Scientist: The target is Mediator of RNA polymerase II transcription subunit 22.

Target sequence: MQRSLPQNKEALLKSYTTRLKEDVKSMLENFEEIIKLAKVENESQLNRMTQIEQDTFEMQVRAANIVRAGESLMKLVSDIKQYLILNDFPSVNEAITQNSKLFRTKQQECDQKLMSLRDDIAADLYDLEDEYFTSIYK

Starting minibinder: RELASRFQFDDSGDDGSIASDIRRALDFLVDLSEEFLEEFPGRLAERLFDFFRSFKEIFDQTF

Colleague: All structures and outcomes here are computed predictions, with nothing measured in a lab.

Scientist: What happens with D11->W in the binder?

Colleague: D11 sits in a loop and only grazes target K21. The variant comes out behind in the prediction, so the starting design remains the template, our running best. The model cannot place the tryptophan reliably, which leaves the loss unexplained.

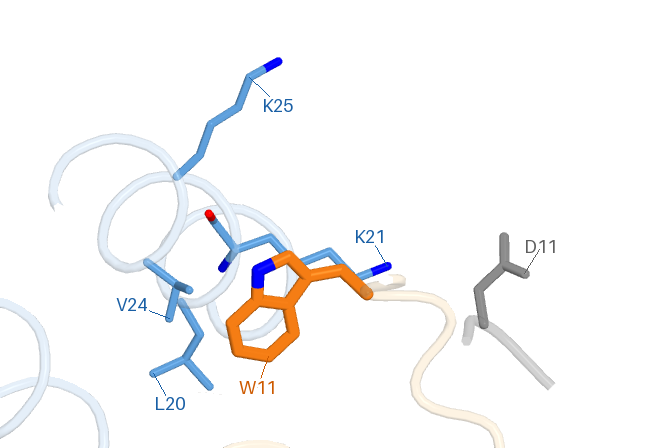
D11->W laid onto the earlier pose near target L20, K21, V24 and K25, with the old side chain gray, the new one orange and target residues blue. These views use one predicted model apiece and draw its polar contacts as dashes; some don't hold up in repeat predictions, and the text doesn't count them.

Scientist: And I58->A, in the binder's third helix?

Colleague: I58 rests against target C110 and K113. Shortening it is a predicted loss, and we keep the isoleucine. The alanine's placement is uncertain, but a methyl group may be too short to reach that surface.

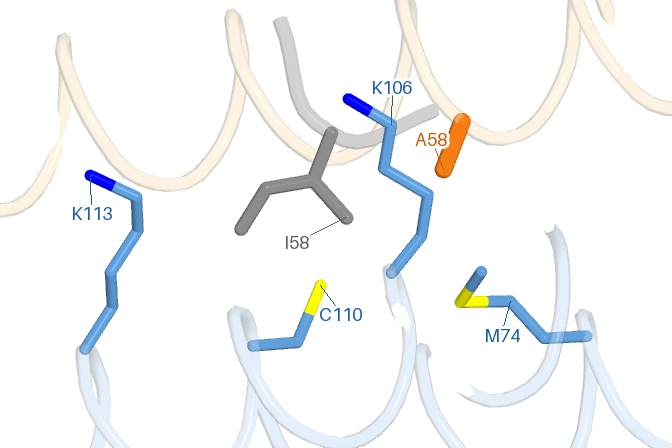
I58->A with target M74, K106, C110 and K113.

Scientist: What about R1->S, at the N-terminus?

Colleague: R1 has no lasting contact with the target. The mutation brings a large predicted gain and gives us a new template. S1 hydrogen-bonds to target E32, which also gains a backbone hydrogen bond with binder E2 and a contact with binder L3. Serine often caps the start of a helix, so it may settle this end against the target, although contacts also shift along the binder's third helix.

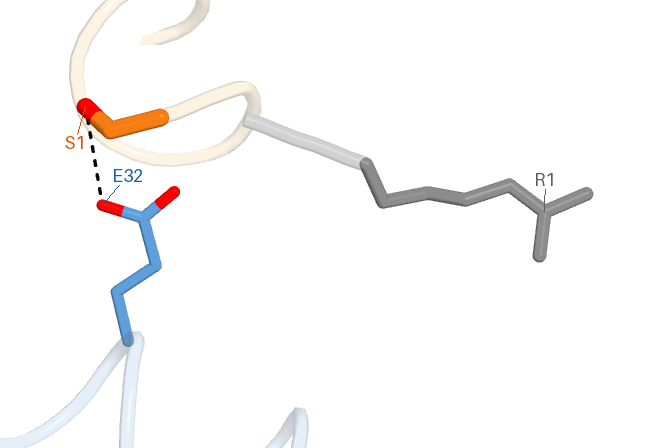
R1->S beside target E32, with the old binder laid onto the new pose.

Scientist: How does F40->Y fare?

Colleague: F40, in the loop after the second helix, lies against target A38, K39 and N42. The prediction hardly moves, and the template stays. Tyrosine meets the same residues, suggesting that the ring makes the contact and the hydroxyl adds little.

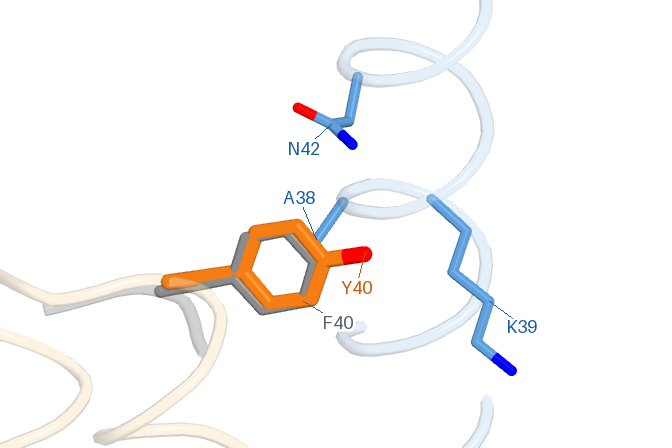
F40->Y with target A38, K39 and N42.

Scientist: The next round combines A4->L and F55->L. Where do they sit?

Colleague: A4, in the first helix, just brushes target E32, while F55, in the third, contacts target L73 and M74. The pair is predicted to bind more tightly, and both mutations join the template. L4 reaches target K25, L28 and E29, and L55 fits against target G70 and M74. Binder A25, L26 and L44 gain contacts too. Added nonpolar surface at position 4 or an easier fit at 55 could be responsible, but neither mutation is tested alone.

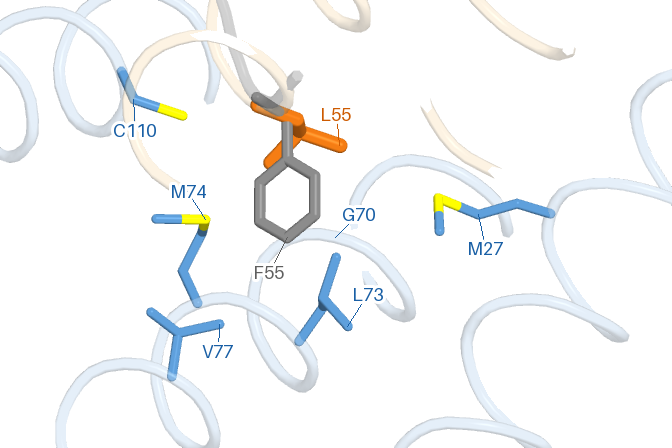
F55->L with target M27, G70, L73, M74, V77 and C110.

Scientist: What about L3->R together with F9->L?

Colleague: L3, in the first helix, touches target E32, and loop residue F9 covers target K21 and V24. This variant scores about level with the template and is set aside. R3 finds no stable partner, L9 keeps only V24, and binder S1 loses its hydrogen bond. New nonpolar contacts from binder I22 and L55 may compensate.

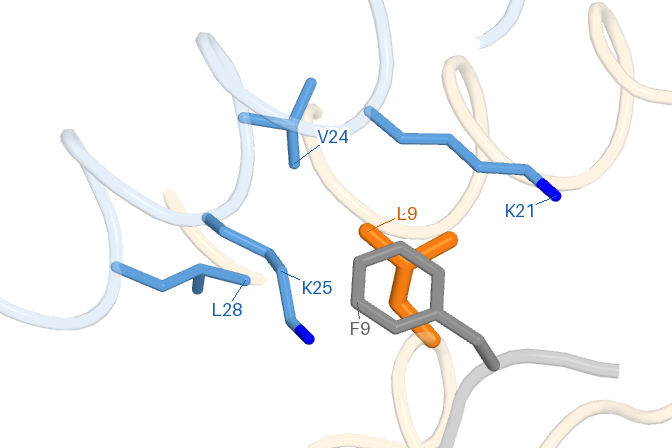
F9->L near target K21, V24, K25 and L28, with the old binder laid onto the new pose.

Scientist: Back at position 58, what does I58->Q do?

Colleague: In this template I58 contacts target M74 and C110. Predicted binding is essentially unchanged, so isoleucine stays. Glutamine still reaches M74. Given the loss with alanine, length may matter more here than strictly nonpolar character, though that comparison involves a different template.

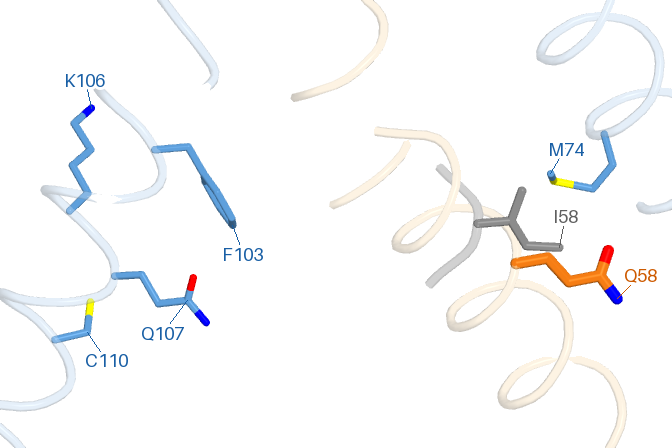
I58->Q with target M74, F103, K106, Q107 and C110.

Scientist: And Q61->R, a turn further along that helix?

Colleague: Q61 leans on target K106. With arginine the design is less likely to bind, by the model, and the mutation is dropped. R61 lies close to target K113, so repulsion between positive charges is a plausible cause.

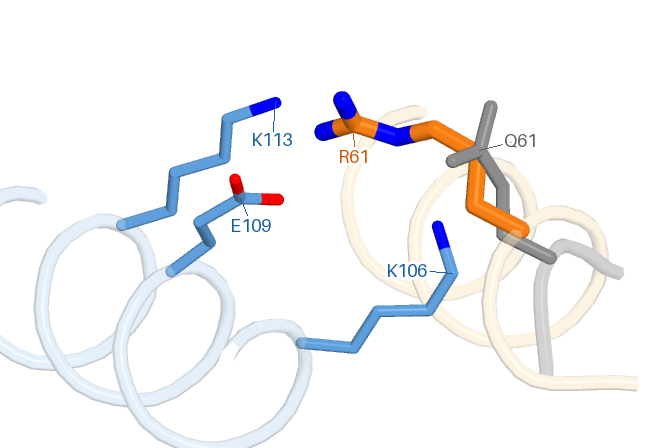
Q61->R near target K106, E109 and K113, with the old binder laid onto the new pose.

Scientist: How about D50->Q with S54->D?

Colleague: Both are in the third helix. D50 has no consistent target partner, and S54 hydrogen-bonds to target K113. The round is a predicted tie, leaving the template as it is. Q50 remains unengaged, while D54 rests against K113. An acid beside a lysine looks attractive, but no salt bridge appears, and one modest contact probably just replaces another.

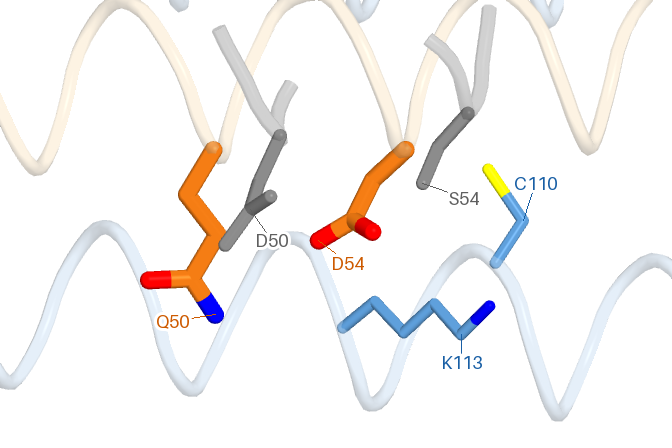
S54->D and D50->Q with target C110 and K113.

Scientist: What comes of L32->Q plus Q61->A?

Colleague: L32, in the second helix, meets target F31 and I35, and Q61 again starts against target K106. There is no clear predicted gain or loss, and neither mutation is kept. Q32 retains F31 but gives up I35, and A61 has no regular contact. The lost contacts may be minor, or offset by new ones such as binder L29 with target F31.

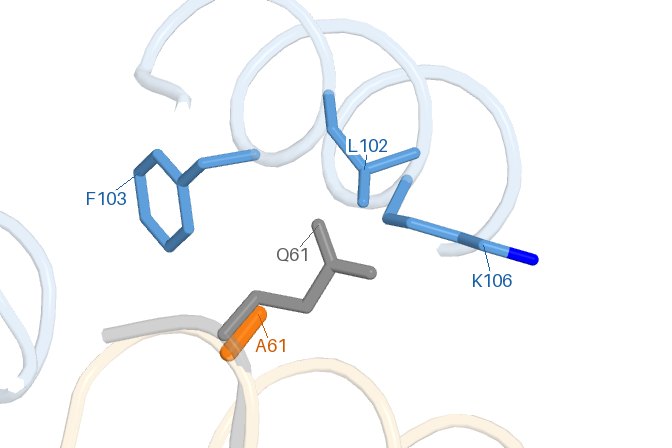
Q61->A with target L102, F103 and K106.

Scientist: And A25->Y, in the second helix?

Colleague: A25 sits against target V24. The tyrosine variant scores below the template, so alanine stays. Y25 still reaches only V24, while binder E2 loses its backbone hydrogen bond to target E32 and binder L4 loses target K25. The bulky ring may nudge the binder's N-terminal end out of place.

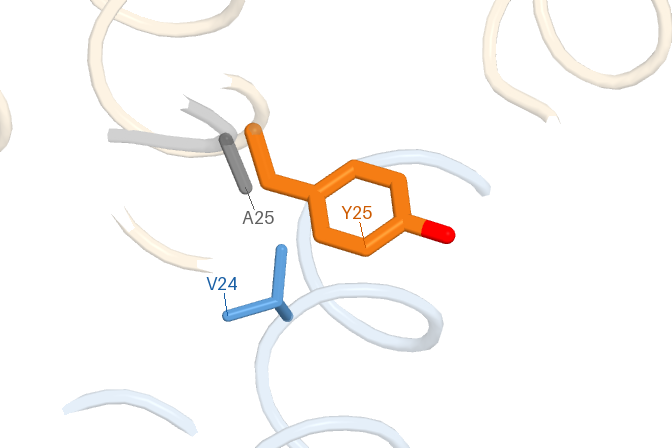
A25->Y beside target V24.

Scientist: What does Q61->D do?

Colleague: It replaces the glutamine touching target K106, and comes out roughly even in the prediction, so the template holds. D61 does form a salt bridge with K106, but exposed charge pairs often yield little because water competes for them. Across these variants, position 61 seems tolerant apart from the positively charged arginine.

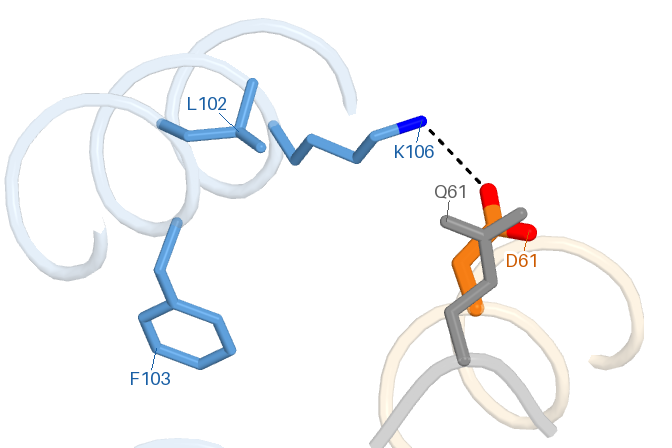
Q61->D with target L102, F103 and K106.

Scientist: How does I18->T fare?

Colleague: I18, early in the second helix, contacts target T17. The model rates the two designs about alike, and isoleucine is retained. Threonine keeps T17 and also touches target K21. Its similar branched shape probably serves well enough beside these polar residues.

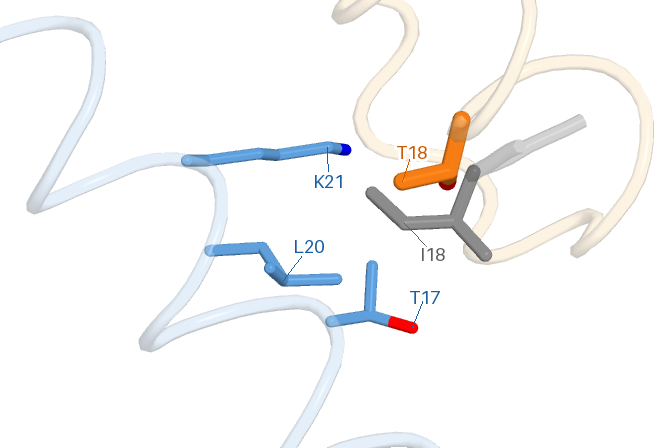
I18->T with target T17, L20 and K21.

Scientist: And D15->V, a turn earlier?

Colleague: D15 makes only glancing contact with target L13. The variant comes out ahead in the prediction and becomes the template. V15 nestles among target L13, Y83 and L84. Elsewhere, binder I22 gains target L76, and binder L3 adds a backbone hydrogen bond to target E32. Valine likely suits this largely nonpolar patch better than a carboxylate, which is costly to pull out of water.

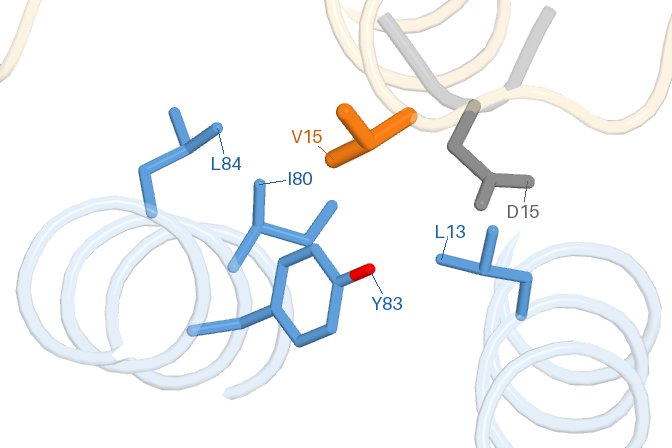
D15->V near target L13, I80, Y83 and L84, with the old binder laid onto the new pose.

Scientist: What about F40->W?

Colleague: F40 now lies against target A38 and K39. Tryptophan makes little predicted difference and is not adopted. It touches the same residues, so, as with tyrosine, the site seems to accept an aromatic ring without rewarding extra size.

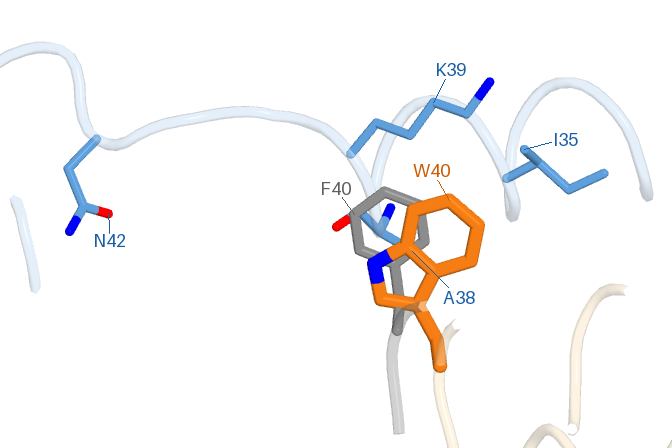
F40->W with target I35, A38, K39 and N42.

Scientist: And L29->V, in the second helix?

Colleague: L29 spans target M27 and L28. The variant is predicted to bind about as well as the template, which stays. V29 keeps only M27, while binder F52 picks up target M27 and binder R43 reaches target D124. Small adjustments like these may absorb the shorter side chain.

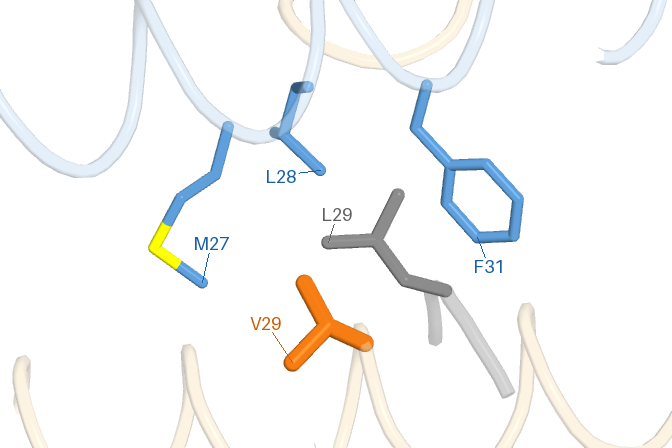
L29->V with target M27, L28 and F31.

Scientist: Which design is best overall?

Colleague: The one carrying R1->S, A4->L, D15->V and F55->L. It scores far above the start in the prediction, and its interface is modelled with confidence.

Final sequence: SELLSRFQFDDSGDVGSIASDIRRALDFLVDLSEEFLEEFPGRLAERLFDFFRSLKEIFDQTF

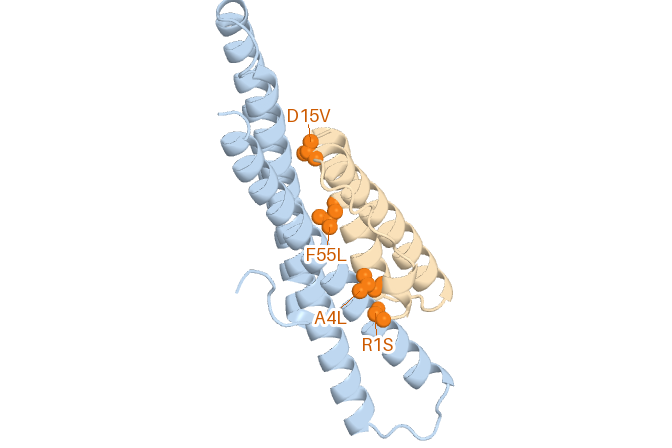
The whole final complex, with the target pale blue, the binder pale orange and the side chains that differ from the start as orange spheres.

Scientist: So what does this target want from a binder?

Colleague: The predictions favor a long nonpolar face laid along the target's helices. From the binder's second helix, I22 and L26 reach target L73 and its neighbors, F28 and L29 meet target L28, and L32 and F36 gather around target F31. From the third helix and tail, L48, F51 and F52 surround target I66, L55 and I58 cover target M74, and F59, T62 and F63 meet target V77. Many of these are never mutated, so their importance is inferred from contacts alone.

Around that core, the model favors serine at binder position 1, hydrogen-bonding to target E32, and a nonpolar residue such as valine at 15, facing target L13, Y83 and L84. Leucines at binder positions 4 and 55 are favored as a pair. Position 58 appears to need more reach than alanine offers, while 40 accepts phenylalanine, tyrosine or tryptophan, 18 tolerates threonine and 29 tolerates valine.

The predictions argue against a bulky aromatic at binder position 11 or 25, and against arginine at 61, near the target's lysines. Adding acids opposite those lysines brings no clear predicted gain, even when a salt bridge forms.